# Side-chain swaps in a nanobody against CheX

The target was the chemotaxis protein CheX from Pirellulaceae, or possibly one domain of it: MQVEYINPFIRSTLVTFDTMLGCTIKRDKLCMADQVSDKYEISGVIGLSGRAQGSVVVSLSREVAIQGAAAMLMMEPSEFDGLNEDVIDAVGEIANMVAGSAKAELEELNLSISLPNVVLGHPPDIRFPSQVKPIAVTFACPWGPMALKVGFTPVHAMI

The starting binder was a nanobody (VHH): QVKLEESGGGLVQAGRSLRLSCAASEHLPNLPSIGWFRQAPGKERESVAVILLAGDKTSYADSVKGRFTISRDNAKKTLYLQMNSLKPEDTAVYYCAARFFTPGGKASWGQGTQVTVSS

A model of the two together, with the target as the first chain:
Amino acid sequence: MQVEYINPFIRSTLVTFDTMLGCTIKRDKLCMADQVSDKYEISGVIGLSGRAQGSVVVSLSREVAIQGAAAMLMMEPSEFDGLNEDVIDAVGEIANMVAGSAKAELEELNLSISLPNVVLGHPPDIRFPSQVKPIAVTFACPWGPMALKVGFTPVHAMI
Amino acid sequence: QVKLEESGGGLVQAGRSLRLSCAASEHLPNLPSIGWFRQAPGKERESVAVILLAGDKTSYADSVKGRFTISRDNAKKTLYLQMNSLKPEDTAVYYCAARFFTPGGKASWGQGTQVTVSS
Repeated sequence: MQVEYINPFIRSTLVTFDTMLGCTIKRDKLCMADQVSDKYEISGVIGLSGRAQGSVVVSLSREVAIQGAAAMLMMEPSEFDGLNEDVIDAVGEIANMVAGSAKAELEELNLSISLPNVVLGHPPDIRFPSQVKPIAVTFACPWGPMALKVGFTPVHAMI
Repeated sequence: QVKLEESGGGLVQAGRSLRLSCAASEHLPNLPSIGWFRQAPGKERESVAVILLAGDKTSYADSVKGRFTISRDNAKKTLYLQMNSLKPEDTAVYYCAARFFTPGGKASWGQGTQVTVSS
């Protein structure tokens, strides 16, 4: 995957956190996906299909997930008992918005996004049939650690 | 800026039902979330039921699960709360609130409608 293809997802993440959650975040570090460590307790996974195929993974620390859910549900963070069903649903919505808004910037790929799959614990490994490795971005977030992992390849290049 | 107006409040006997409506100035699917909140005298405002609109997921307070149902009519730009098996502890001012996509992330609140449940 070319590095510039992550930029729509970076922008979408910044805009989603600001406009949906009222949280200003900044891009921190761009790295290879296998260098993203175990700070995260919940991830939203979106499949991409169309003229490209792959995945988007939004990985959140416990506090980012709870604060995001609280903002989205208009509740206080203290009203949540861990990573409950409401937090899981909110993380799915965040991932859906990140992928959907980024998809709109990639019209030439004619992408479709899957329903979000939310995974508790360590972020899932995503493997691709090609030699293209996924790219990860960490963000400076006032609520704690969070990262975005993106990997996809054009279907033409897969043949 | 979403404008919200609640209606349907009133006095009702315990065990009976009441339906609240919230008229919105915007198409509901264009919002991140919309829901119902309530404030009883001397208490802090609390969440009752919220819809996460992109995924169409609902959240209910434990105290109302199984008794209250949130729903919407997108064509009428209207949010509903069906309140069944009402109890005196459901007595409160009920507010409609929505988040909307804006820099800094903001919510709009209605003026509220009084619900009073008598024994």

The site was largely helical and rich in methionine. Target Met20, Met72, Leu73 and Met97, with Met74 and Met75 in a loop, offered nonpolar surface, while Asp18, Asp86, Asp89 and Glu93 supplied acidic groups. Residues are numbered sequentially along each chain, not by an antibody scheme. All structures and binding outcomes described here were computed, and none was measured.

## p.Arg99Ser/p.Gly104Leu

This CDR3 variant was predicted to bind far more weakly than the starting design. Arg99 had hydrogen-bonded to the backbone of target Met20 and Ala71 and lain against Ala71, Met72 and Met74, while the Gly104 backbone bonded to target Asp18. The variant could not be placed reliably. Serine lacks arginine's reach and leucine restricts the backbone more than glycine, so either swap could have been responsible.

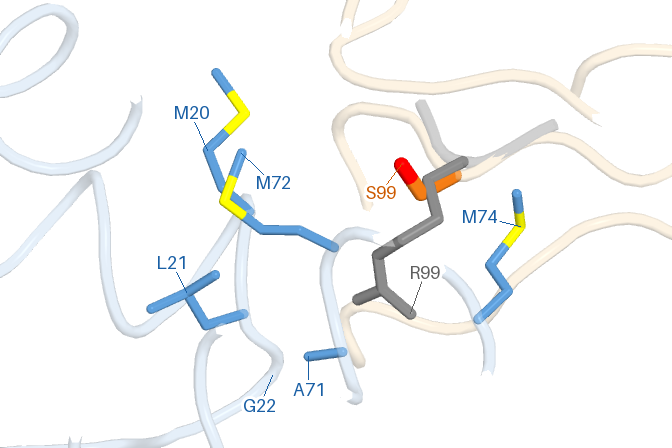
Position 99 in p.Arg99Ser near target Met20, Ala71, Met72 and Met74, with the old side chain gray, the new one orange and target residues blue. Only one of the repeated predictions is pictured each time, with dashes for its possible hydrogen bonds; the description keeps to bonds found in a majority of the models.

## p.Leu52Gln

Glutamine at this CDR2 position underperformed in silico. Leucine had touched target Met72, Leu73, Asp89 and Glu93; glutamine kept only the first two, and binder Gly55 lost its backbone bond to Glu93. A branched, nonpolar side chain probably filled this space better.

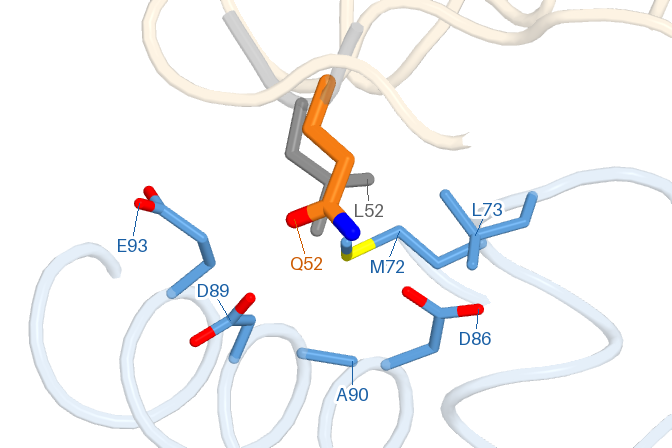
The p.Leu52Gln swap among target Met72, Leu73, Asp89 and Glu93.

## p.Ala107Asp

This CDR3 swap was expected to reduce affinity. Aspartate pressed against target Met74, which alanine had only grazed, and the bond from binder Gly55 to target Glu93 disappeared. A charge beside methionine may have offered little in return, and the starting design was retained.

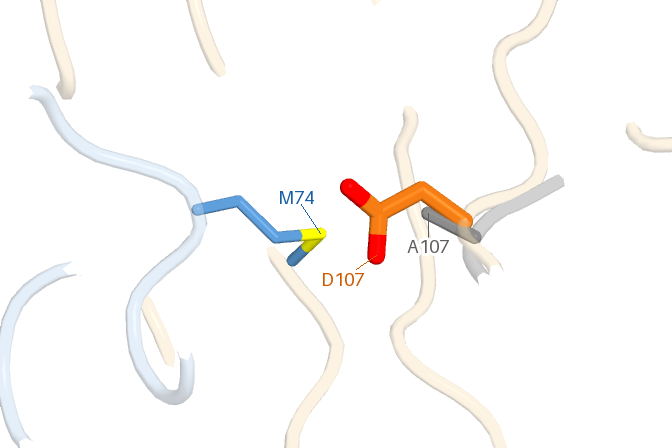
The p.Ala107Asp swap beside target Met74.

## p.Leu53Ile

The modelled interaction got stronger with this CDR2 swap, which became the best design so far. Leu53 had made no stable contact, whereas Ile53 hydrogen-bonded through its backbone to target Glu93. Branching nearer the main chain may have favored a suitable loop shape.

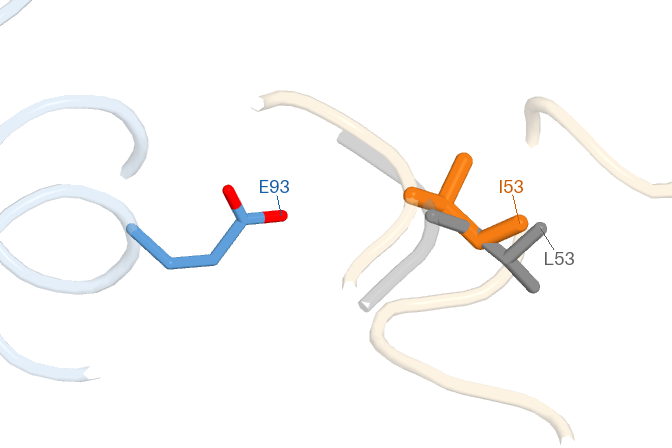
The p.Leu53Ile swap near target Glu93.

## p.Ala107Asp with Ile53 present

Added to the Ile53 design, aspartate was predicted to weaken binding greatly and was dropped. It again lay closer against target Met74 than alanine had, and binder Arg99 lost contact with target Met72. These small changes did not explain so large an effect.

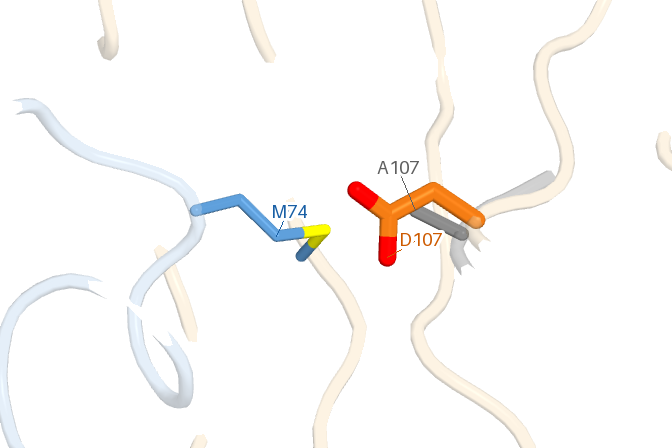
The p.Ala107Asp swap next to target Met74.

## p.Thr102Asn

Asparagine at this CDR3 position underperformed the best design so far in silico. Both side chains merely brushed target Asp18 and Thr19, so the contacts offered no explanation.

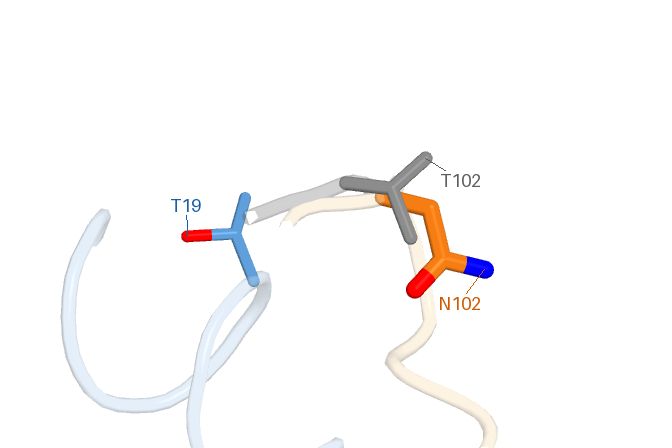
The p.Thr102Asn swap near target Thr19.

## p.Pro32Val

This CDR1 swap was expected to enhance affinity and was carried forward alongside Ile53. Proline had rested on target Met20; valine reached Met72 as well, plausibly fitting the nonpolar patch more fully. Binder Ser47 gained hydrogen bonds to target Glu79, and Arg99 gained one to the backbone of target Leu21, although binder Ala54 lost its bond to Glu93.

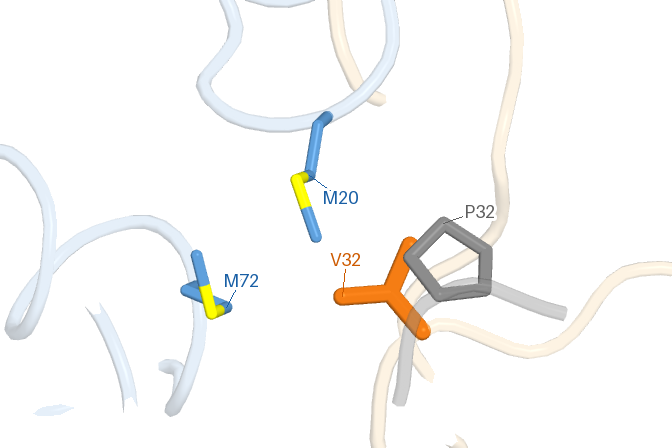
The p.Pro32Val swap beside target Met20 and Met72.

## p.Val50Ala

Shortening this CDR2 side chain made the modelled interaction weaker. Valine had sat against target Leu73, which alanine scarcely reached, and binder Ser47 lost a bond to target Glu79. Reduced nonpolar contact was the likely cost.

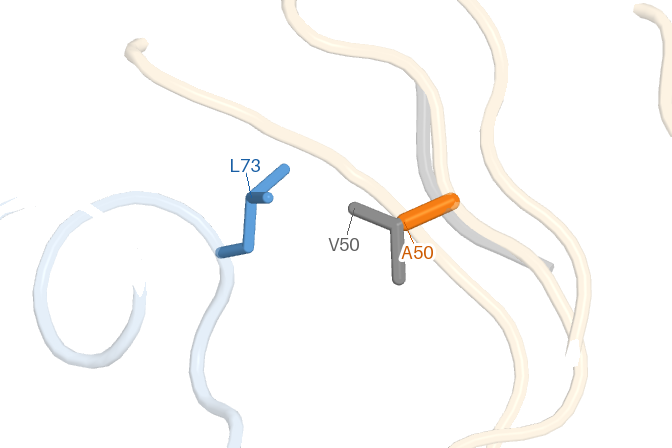
The p.Val50Ala swap facing target Leu73.

## p.Lys57Thr/p.Ala107Gly

Predicted affinity was essentially unchanged, and neither swap was kept. In CDR2, threonine preserved lysine's contact with target Asp89, suggesting that a positive charge was not essential there. Gly107 gave up alanine's marginal contact with target Met74. Binder Ala54 gained contact with target Glu93, while Arg99 lost some of its packing.

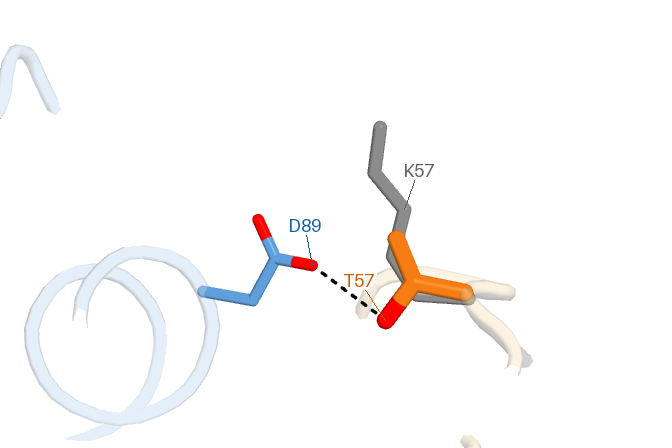
The p.Lys57Thr swap beside target Asp89.

## p.Ala107Asp with Val32 and Ile53 present

In this background, aspartate performed about as well as alanine in silico and was not adopted. It once more rested on target Met74, but no contact was lost elsewhere. Its effect therefore seemed to depend on the surrounding design, rather than on a fixed penalty for charge.

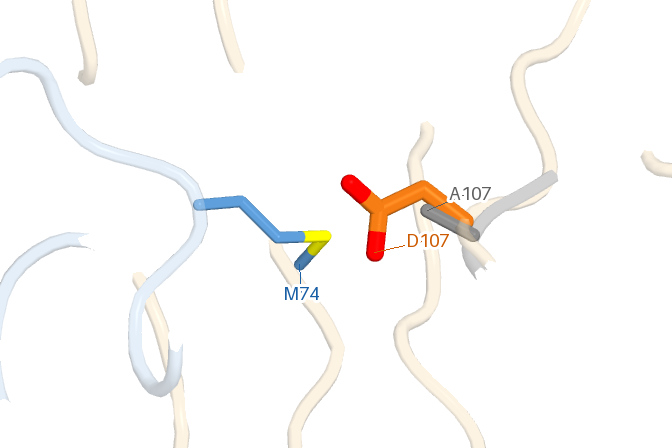
The p.Ala107Asp swap against target Met74.

## p.Phe100Gln

This CDR3 swap left the modelled interaction much as it was and was set aside. Both residues only skimmed target Thr19, so the aromatic ring apparently contributed little. Binder Ala107 made closer contact with target Met74.

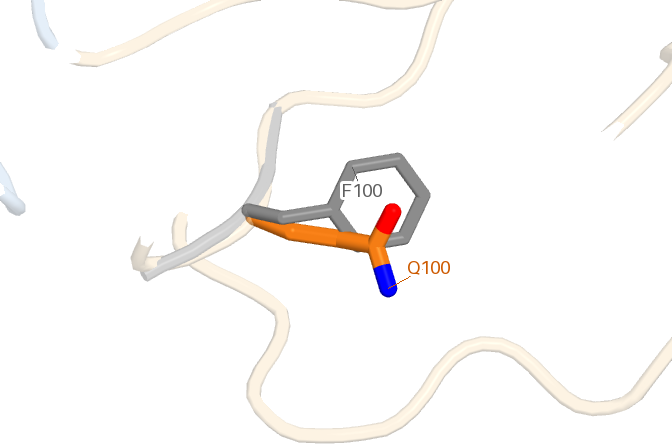
The p.Phe100Gln swap, with no target residue close enough to be drawn.

## p.Val50Met/p.Ala54Tyr

Together, these CDR2 swaps were predicted to bind more weakly than the best design so far. Met50 kept valine's contact with target Leu73, and Tyr54 reached target Asn96 and Met97, whereas alanine had only grazed Glu93. However, binder Ser47 and Thr102 lost their hydrogen bonds to target Glu79 and Thr19, respectively. The extra bulk may have disturbed the fit, though neither swap was tested alone.

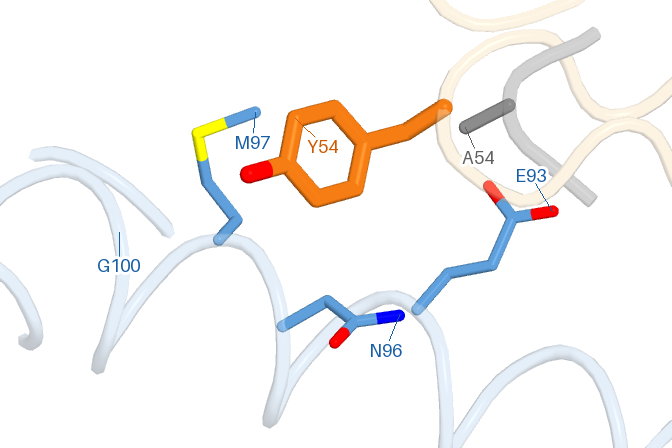
The p.Ala54Tyr swap near target Glu93, Asn96 and Met97.

## p.Gly35Asn/p.Ala97Val

A large reduction in affinity was expected from this pair. In CDR1, Asn35 bonded to the backbone of target Leu73 and pressed on Met74, which glycine had hardly touched. In CDR3, Val97 contacted Met74 as alanine had. Framework Ser47 lost its contacts with target Met75 and Glu79, suggesting that two larger side chains crowded the space around Met74.

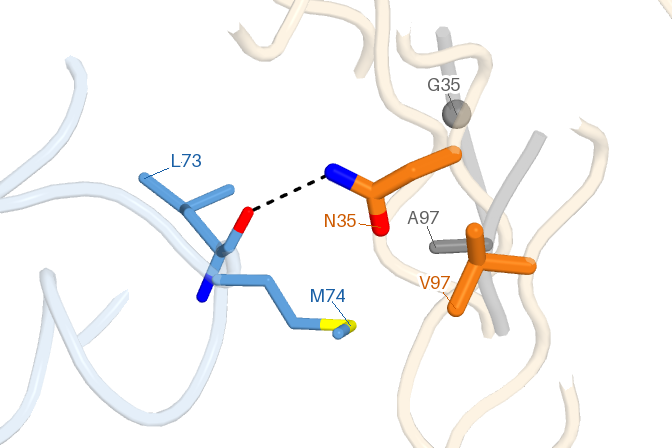
The p.Gly35Asn/p.Ala97Val swaps around target Leu73 and Met74.

## p.Phe101Ser

Serine at this CDR3 position made little difference to predicted binding and was not retained. It exchanged the ring's contacts with target Met20 and Met97 for a hydrogen bond to target Thr19, and binder Val32 lost touch with Met20. The new bond, with added packing by binder Ser33 and Ala54, may have offset those losses.

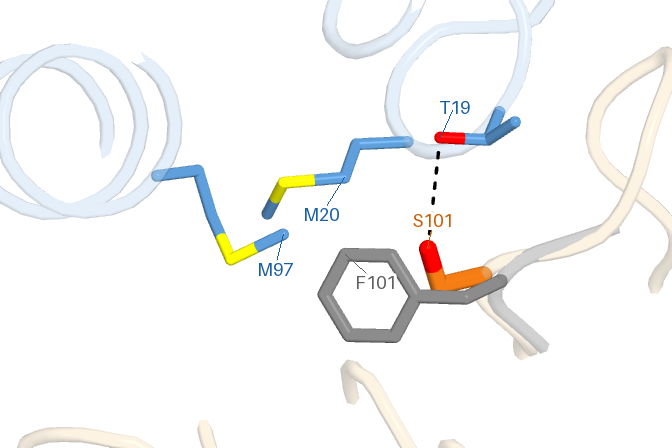
The p.Phe101Ser swap among target Thr19, Met20 and Met97.

## p.Gly55Met/p.Gly105Arg

This variant underperformed by a wide margin in silico. In CDR2, Met55 kept glycine's backbone bond to target Glu93 and added contacts with Asp89, Gly92 and Pro116. In CDR3, Arg105 found no stable partner, whereas glycine had bonded to the backbone of target Asp18. The binder shifted, and its contacts from Ser47 to target Glu79 and from Ala97 to target Met74 were lost. Either swap could have driven the movement.

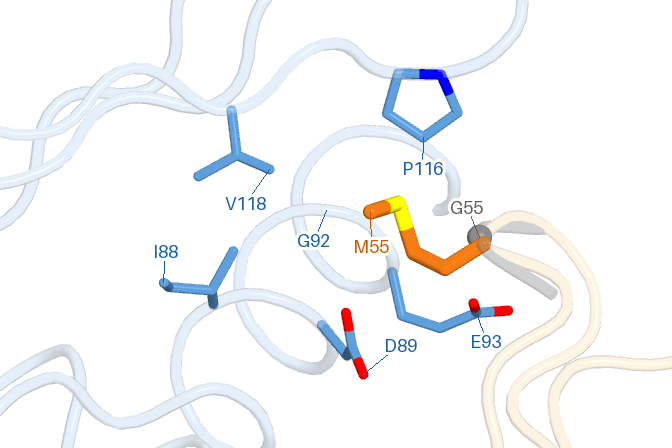
The p.Gly55Met swap near target Asp89, Gly92, Glu93 and Pro116, with the old binder laid onto the new pose.

## p.Ser59Thr

Predicted affinity held roughly steady after this CDR2 swap, which was not kept. Threonine preserved serine's hydrogen bond to target Asp86 and also packed against that residue. The shared hydroxyl probably mattered more than the added methyl group.

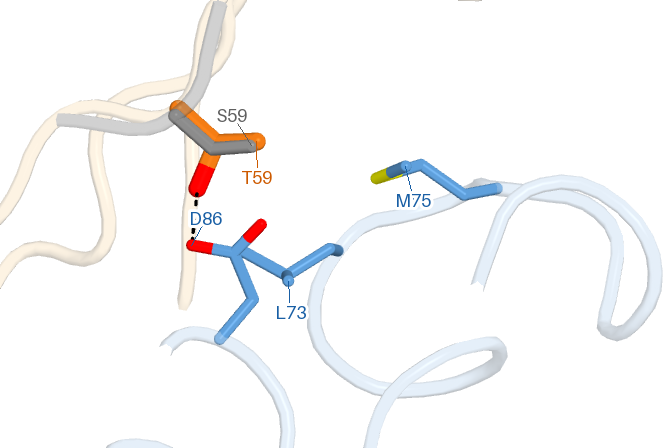
The p.Ser59Thr swap beside target Asp86.

## p.Gly55Leu/p.Phe100Glu

This variant was predicted to bind more tightly and became the best design so far. Leu55 retained the backbone bond to target Glu93 and added packing against Glu93, Asn96 and Pro116. Glu100, like phenylalanine, only brushed target Thr19. Binder Leu52 gained contact with target Ala90 and Ala54 bonded to Glu93, while the bonds to target Glu79 and Leu21 were lost. The contacts pointed to leucine filling unused space, but no variant separated the two swaps.

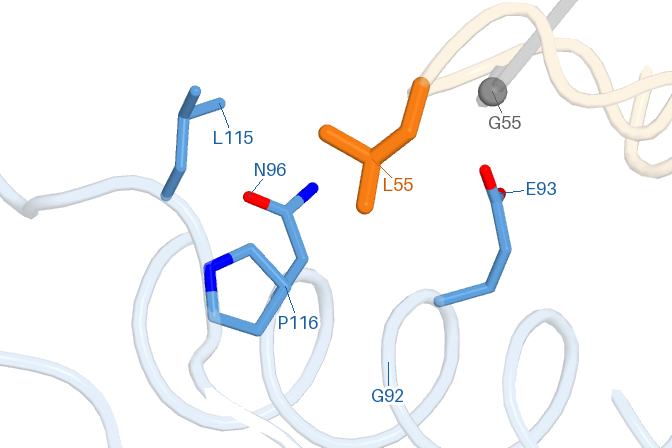
The p.Gly55Leu swap near target Glu93, Asn96 and Pro116.

## The resulting design

The best design overall carried p.Pro32Val/p.Leu53Ile/p.Gly55Leu/p.Phe100Glu. It was predicted to bind far more tightly than the starting nanobody, with a confidently modelled interface.

Its sequence was: QVKLEESGGGLVQAGRSLRLSCAASEHLPNLVSIGWFRQAPGKERESVAVILIALDKTSYADSVKGRFTISRDNAKKTLYLQMNSLKPEDTAVYYCAAREFTPGGKASWGQGTQVTVSS

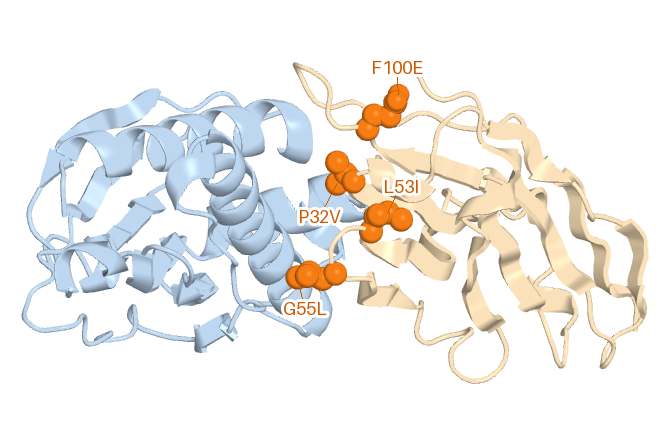
The whole final complex, with the target pale blue, the binder pale orange and the side chains that differ from the start as orange spheres.

## What the predictions favored against CheX

The predictions favored closely fitting nonpolar side chains on the target's methionine-rich surface: binder Val32 against Met20 and Met72, Val50 against Leu73, and Leu52 spanning Met72 and Leu73 to Glu93. Around target Met74, which framework Phe37 also touched, they favored keeping binder Gly35 and Ala97 small. Arg99 combined long reach with hydrogen bonds to the target backbone and appeared worth preserving, although it was never changed alone.

The acidic residues were met largely by backbone and hydroxyl groups. Binder Ala54 and Leu55 bonded to target Glu93, Gly104 to Asp18, and serine or threonine at position 59 to Asp86. Isoleucine was preferred at binder position 53, and leucine at 55 was favored in company with Glu100. Positions 57, 100 and 101 tolerated polar replacements.

The predictions argued against glutamine at binder position 52, alanine at 50, asparagine at 102 and aspartate at 107, which never helped. They also disfavored paired enlargements at 35 and 97 or at 50 and 54, and both variants that replaced Gly104 or Gly105. Added contacts did not reliably improve modelled binding, particularly when existing ones were lost elsewhere.